User: The target is the Inhibitor I9 domain-containing protein from Dinoroseobacter.

Target sequence: MDTTLKVHIGLKPQAAQTLKALPSEARDAWVEKHIHAHPVTFETFETYGFLSCTLDRADMLSTVKAAPEVDWVEIDRKMSAI

Starting minibinder: QSEEEREAKREVREAMKELLRKNSPKEAVKNGKDFIREFLKKSPRKEFKGYSVKLFERELAKLQ

Predicted complex (target, then binder):
């Protein structure tokens, strides 16, 4: 039984530029290869510069954090009251 | 909630106050995405950035 995890991933500037320059149809594969995550949408990337992805398992979080292209990773949490 | 989450909320509250001090609610909504991008650049935190964006978007939606 897979327990997927929703995450946001910030990329280092060079990696973000590389991804931005790719044709749209190549972006999923690039993210899976280099970041080890499955993109849900590229809307947050286009708007704010971070990725919205799922991980197959929560223990993949350390692998994603270790990727040289990755600046930061956070679990996509339910918001509480401000 | 963690201290990091509390700090993210505090940053968003302060940024919304600044936004509304300088802008009408309509202007704030109109320019919201640009404001969020600038907020992300200015924040020294690497944690809770996406969370902060979600909070901002919720607060801006209240102005509509």
């Amino acid at each position: 039984m897979d327990t997927t995890l929703k995450v946001h991933i910030g990329l280092k500037p060079q990696a973000a530029q590389t991804l931005k320059a790719l044709p749209s149809e190549a972006r999923d594969a690039w993210v899976e290869k280099h970041i080890h995550a499955h993109p849900v949408t590229f809307e947050t990337f286009e708007t704010y510069g971070f990725l919205s992805c799922t991980l197959d398992r929560a223990d993949m979080l350390s692998t994603v954090k270790a990727a040289p292209e990755v600046d930061w990773v956070e679990i996509d949490r339910k918001m509480s009251a401000i | 909630q963690s201290e990091e989450e509390r700090e993210a909320k505090r940053e968003v509250r302060e940024a919304m106050k600044e936004l509304l001090r300088k802008n009408s609610p309509k202007e704030a909504v109109k320019n919201g995405k640009d404001f969020i991008r600038e907020f992300l650049k200015k924040s020294p935190r690497k944690e809770f950035k996406g969370y902060s964006v979600k909070l901002f978007e919720r607060e801006l939606a209240k102005l509509q």

Expert: All structures and binding outcomes here are predicted from computed models, not measured.

User: In the binder's third helix, R58 touches target M79 and hydrogen-bonds to the S80 backbone, while E59 touches target I82. Does R58→N/E59→Q impair binding?

Expert: No, predicted binding improves greatly, making this the running best. N58 and Q59 still touch target M79 and I82, though the bond from position 58 goes. Binder L40 gains contact with target Y48. Neutral amides may suit these nonpolar neighbours better than charges do, but neither mutation can be credited alone.

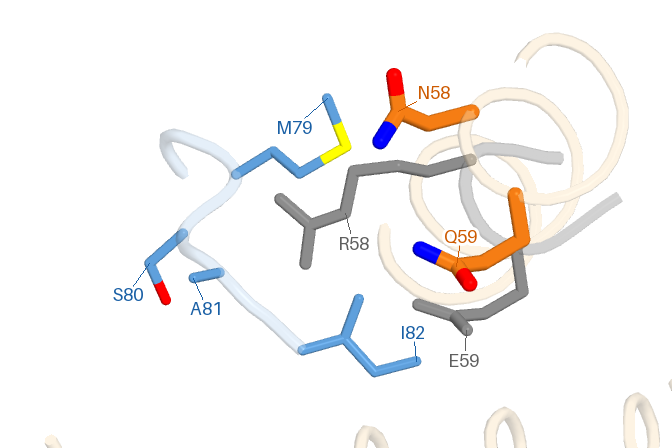
R58→N/E59→Q near target M79, S80 and I82, with old side chains gray, new ones orange and target residues blue. These views use one predicted model apiece and draw its polar contacts as dashes; a bond that most other predictions lack is treated as absent in the text.

User: Binder K33, in helix 2, rests against target T47, and loop residue S43 has no lasting contact. Does K33→P/S43→L lose affinity?

Expert: Yes, predicted affinity falls sharply, and the running best stands. The mutant has no reliable docking position, so contacts cannot explain the loss.

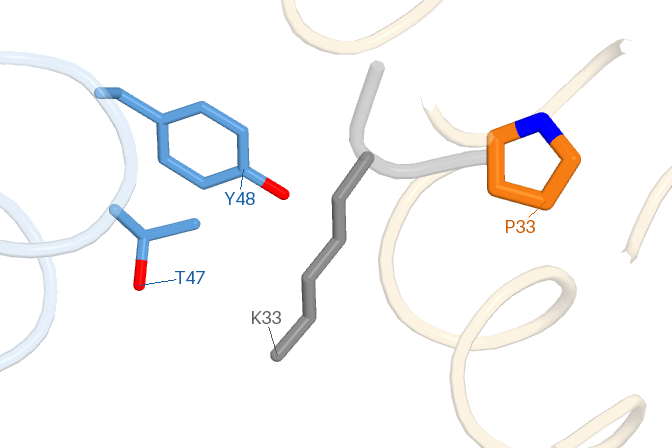
K33→P overlaid on the earlier pose, near target T47 and Y48.

User: Would E11→D/K33→P bind weaker than the running best, or stronger? Binder E11, in helix 1, makes no regular contact, and K33 touches target T47.

Expert: Stronger, the models predict, and it becomes the running best. D11 stays off the interface, and P33 only grazes target T47 and Y48. The gain has no evident cause in the contacts, but proline is apparently tolerable here.

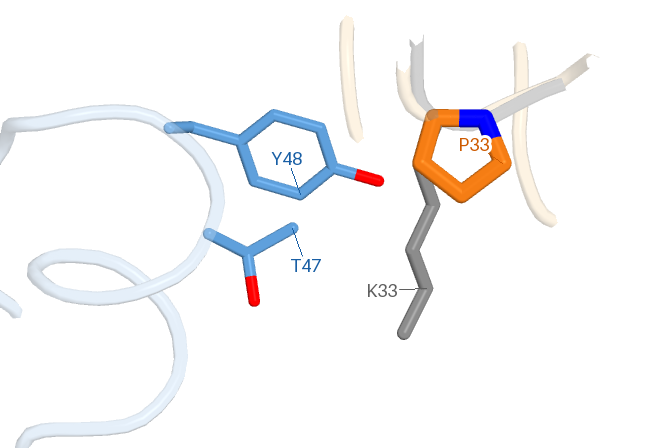
K33→P beside target T47 and Y48.

User: Binder R13 lies against target I82 and hydrogen-bonds to its backbone. Binder Y51 touches target R77 and shares a backbone bond with E74. Could R13→K/Y51→F boost binding?

Expert: No, predicted binding drops steeply, so it is set aside. F51 keeps the backbone bond but leans on target M79, while K13 hardly reaches I82. Binder K9 also loses its bond to target A81. A looser hold on the target's tail may be responsible.

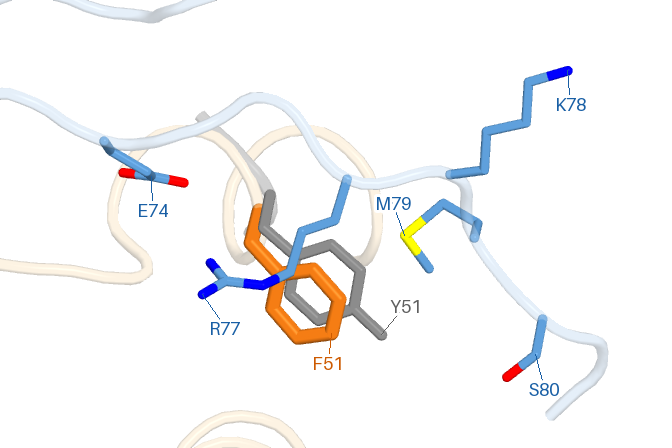
Y51→F among target E74 and R77 through S80.

User: In helix 3, binder E57 hydrogen-bonds to target Y48, and N58 touches target M79. Does E57→Y/N58→H impair binding?

Expert: Yes, predicted binding is badly impaired, and the mutant is dropped. No convincing complex emerges. The two rings may be poor substitutes for the smaller polar groups.

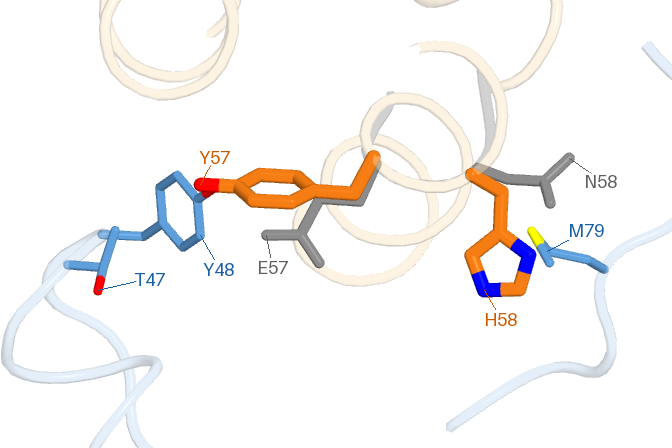
E57→Y/N58→H overlaid on the earlier pose, near target T47, Y48 and M79.

User: In helix 2, binder R37 hydrogen-bonds to the target's T47 backbone, and L40 sits against target Y48. Does R37→M/L40→R lose affinity?

Expert: Yes, a great deal in the predictions, so neither mutation stays. The placement is uncertain. Methionine cannot donate arginine's side-chain hydrogen bond, and position 40 trades a nonpolar contact for a charge, so either could hurt.

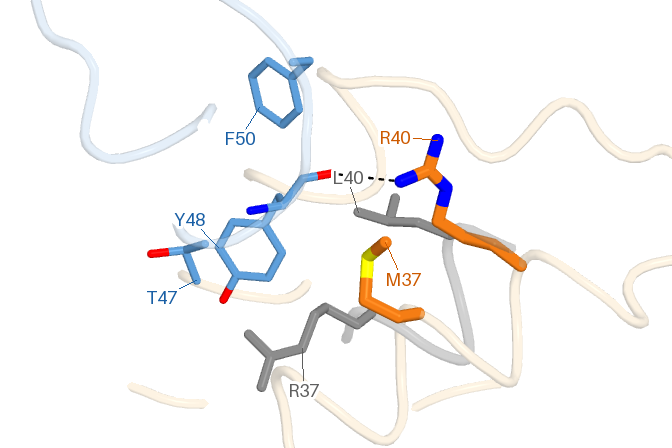
R37→M/L40→R near target T47, Y48 and F50.

User: Binder K54 forms a salt bridge with target D76, bonds to the R77 backbone and touches M79. Binder Q59 touches target I82. Would K54→Y/Q59→L bind weaker or stronger?

Expert: Weaker, by prediction, leaving the running best unchanged. Y54 gives up all three interactions for a contact with target K78, and L59 only brushes I82. Removing the positive charge that complements D76 is a plausible cause.

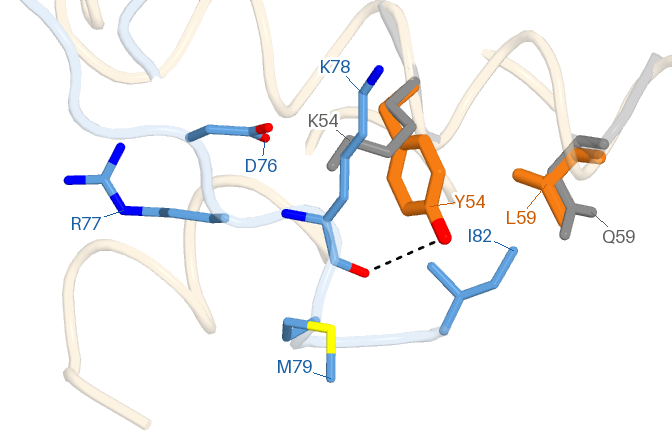
K54→Y/Q59→L near target D76 through M79 and I82.

User: Binder K9 hydrogen-bonds to target S80 and the A81 backbone, and touches I82. Binder Y51 meets target E74 and R77. Could K9→R/Y51→L boost binding?

Expert: No, it is expected to reduce binding greatly and is discarded. The models settle on no trustworthy arrangement. Arginine may fit lysine's bonding geometry poorly, or leucine may miss the contact made by tyrosine's flat ring.

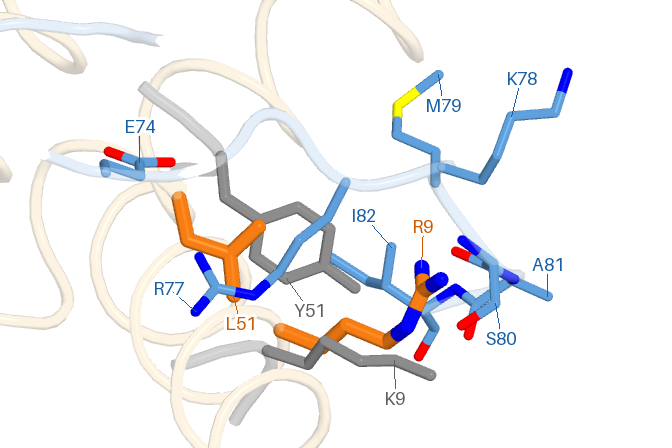
K9→R/Y51→L overlaid on the earlier pose, near target E74 and R77 through I82.

User: Binder K49 lies against target W72 and shares a backbone bond with E74, while Q59 touches target I82. Does K49→H/Q59→E impair binding?

Expert: Yes, severely in the predictions, so the running best stays. H49 has no persistent contact, and E59 now hydrogen-bonds to target Y48, suggesting that the binder has moved. Lysine's long chain may be what allows it to lie along the tryptophan ring.

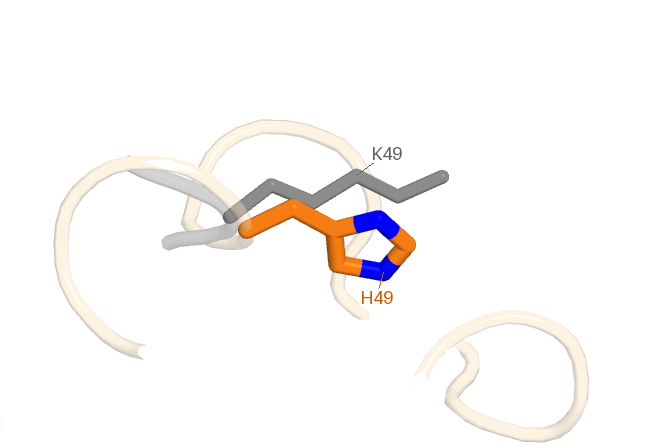
K49→H, with the old binder overlaid on the new pose.

User: Binder V12, in helix 1, touches target I82, and E57 bonds to target Y48. Does V12→I/E57→M lose affinity?

Expert: Yes, the computed loss is large, and the pair is rejected. No dependable binding mode appears. Methionine lacks glutamate's strong hydrogen-bond acceptors, though crowding by I12 could also contribute.

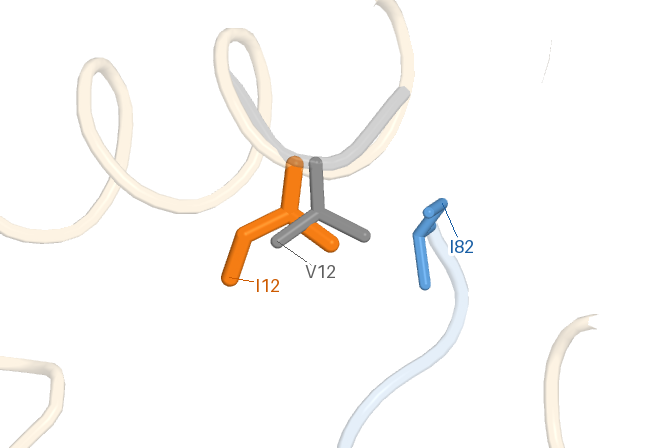
V12→I overlaid on the earlier pose, near target I82.

User: Binder L40 touches target Y48, and E57 hydrogen-bonds to it. Would L40→I/E57→R bind weaker or stronger?

Expert: Much weaker, as modelled, so it is not kept. The binder shifts, with I40 meeting target W72 and R57 lying against Y48 and bonding to its backbone. Binder K9 loses its bonds to target S80 and A81. The original pair may help position the whole binder.

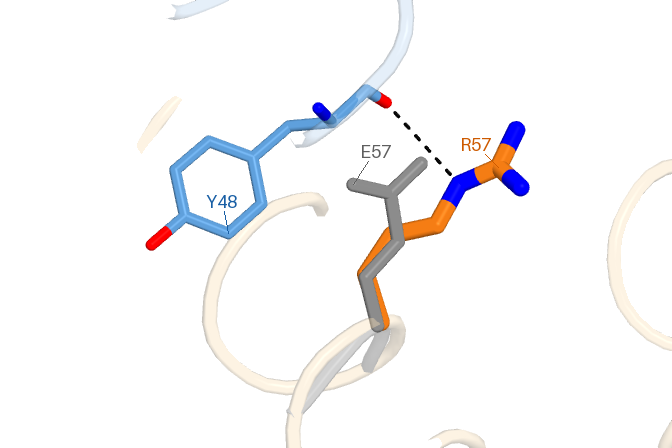
E57→R beside target Y48, with the old binder overlaid on the new pose.

User: Binder F56 and L60, in helix 3, have no consistent target contacts. Could F56→L/L60→I boost binding?

Expert: No, predicted binding is far poorer, and both residues stay as they were. The mutant finds no clear position on the target. These nonpolar residues may support the binder's own fold, which target contacts would not reveal.

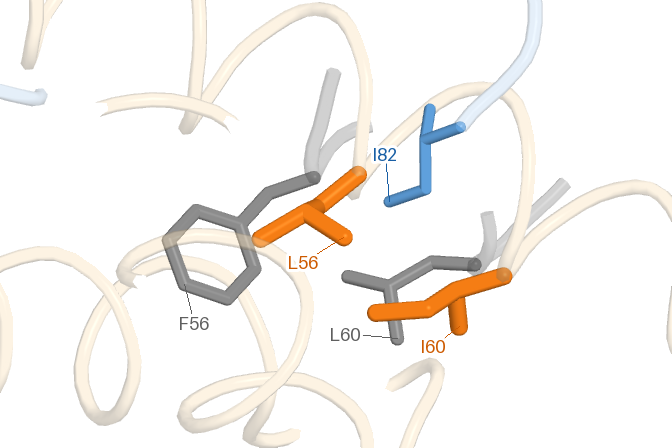
F56→L/L60→I overlaid on the earlier pose, near target I82.

User: Binder K49 meets target W72 and E74, and E57 bonds to target Y48. Does K49→S/E57→F impair binding?

Expert: Yes, modelled binding suffers heavily, and the running best holds. The docking is unresolved. Serine is probably too short to cover W72, and phenylalanine cannot replace glutamate's hydrogen bond.

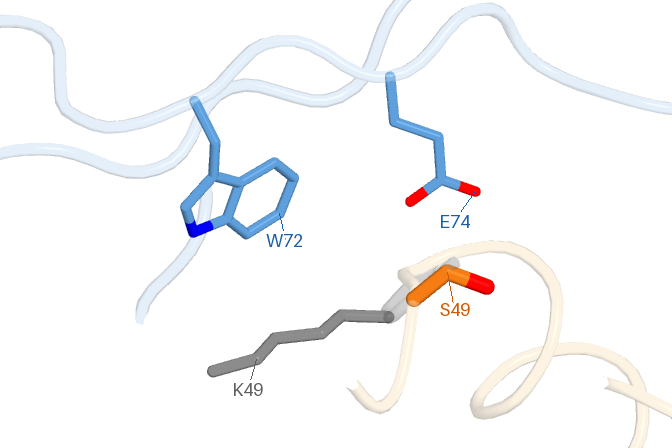
K49→S overlaid on the earlier pose, near target W72 and E74.

User: Binder R13 touches and bonds to target I82. In the loop, binder K46 forms a salt bridge with target D71 and touches W72. Does R13→Y/K46→I lose affinity?

Expert: Yes, predicted affinity falls, so it is passed over. I46 keeps the W72 contact without the salt bridge. Y13 scarcely meets I82, and binder K9 loses both bonds to the target's tail. As with lysine at 13, that hold loosens, suggesting arginine helps maintain it.

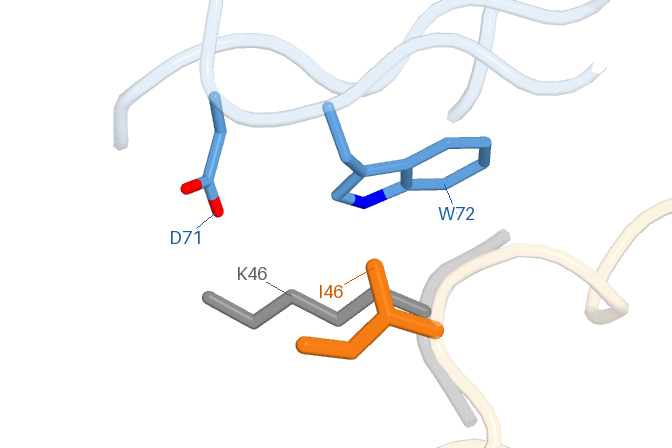
K46→I near target D71 and W72.

User: Binder A8, in helix 1, and loop residue S43 make no sustained target contacts. Would A8→V/S43→L bind weaker or stronger?

Expert: Stronger, according to the models, and it becomes the running best. Neither new residue holds the target, but binder E5 gains a salt bridge with target R77, and binder E47 meets target E74. The larger nonpolar side chains may help indirectly by settling helix 1 and the loop. P33 and L43 now coexist, so their earlier poor showing seems to depend on context.

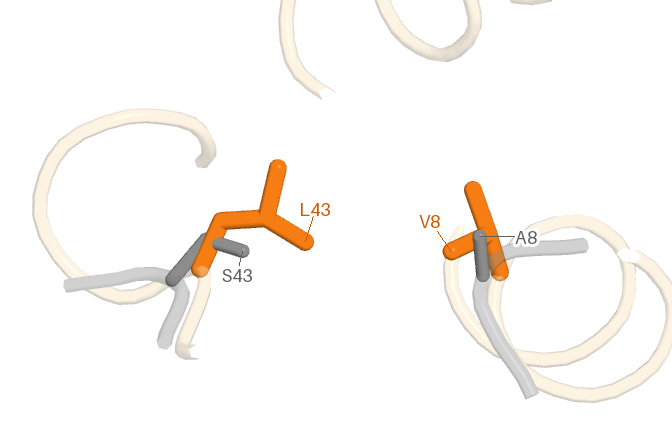
A8→V/S43→L on the binder.

User: Binder Q1 skims target S80, and E5 touches target R77 and forms a salt bridge with it. Could Q1→Y/E5→Q boost binding?

Expert: No, a large reduction is predicted, and it is left out. Y1 lies against target R77, which Q5 hardly touches, and binder E47 loses its contacts with target E74 and R77. Losing the charge pair probably matters, though Y1 may also intrude.

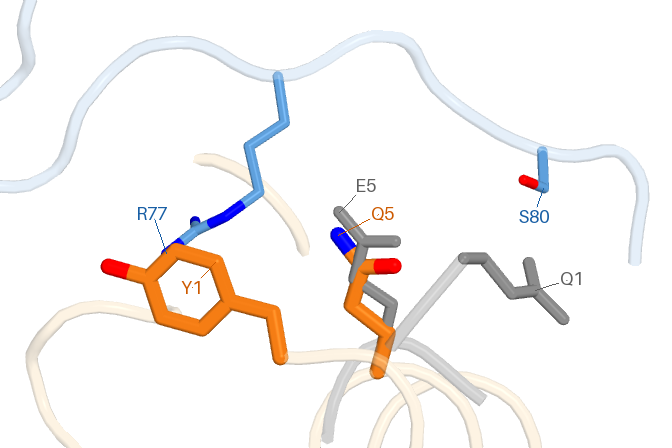
Q1→Y/E5→Q near target R77 and S80.

User: Which design is best overall?

Expert: The one carrying A8→V/E11→D/K33→P/S43→L/R58→N/E59→Q, with a confidently modelled interface and far better predicted binding than the start.

Final sequence: QSEEEREVKRDVREAMKELLRKNSPKEAVKNGPDFIREFLKKLPRKEFKGYSVKLFENQLAKLQ

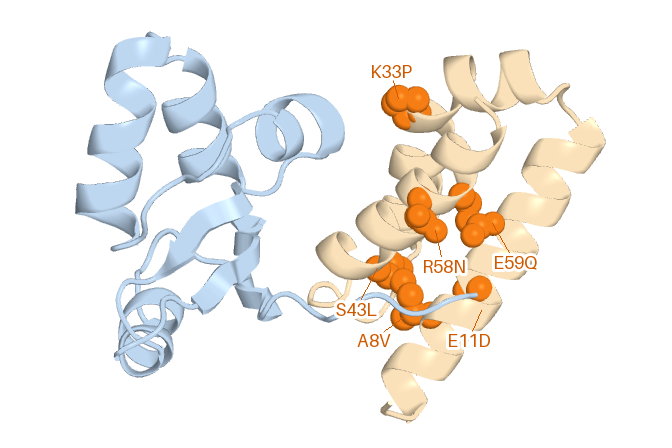
The final complex, with the target pale blue, the binder pale orange and mutated side chains as orange spheres.

User: What does this target want from a binder?

Expert: The predictions favor backbone hydrogen bonds from binder positions 49 to 51 to the target's strand at E74. Beside these, they favor the long K49 against target W72 and the aromatic Y51 against R77. Complementary charges flank them, with binder K54 pairing with target D76 and binder E5 with target R77.

Around target Y48 and F50, they favor nonpolar binder I36, L40 and V53, with E57 hydrogen-bonding to Y48 and R37 to the T47 backbone. Along the target's tail, M79 to I82, they favor long, basic K9 and R13, nonpolar L55, and neutral amides at 58 and 59.

They argue against replacing binder E57, as all four mutants doing so fare far worse, and against changing K49 or Y51, removing the charges at 5 and 54, or disturbing F56 and L60. Because every mutant carries two mutations, these single-position preferences remain inferences.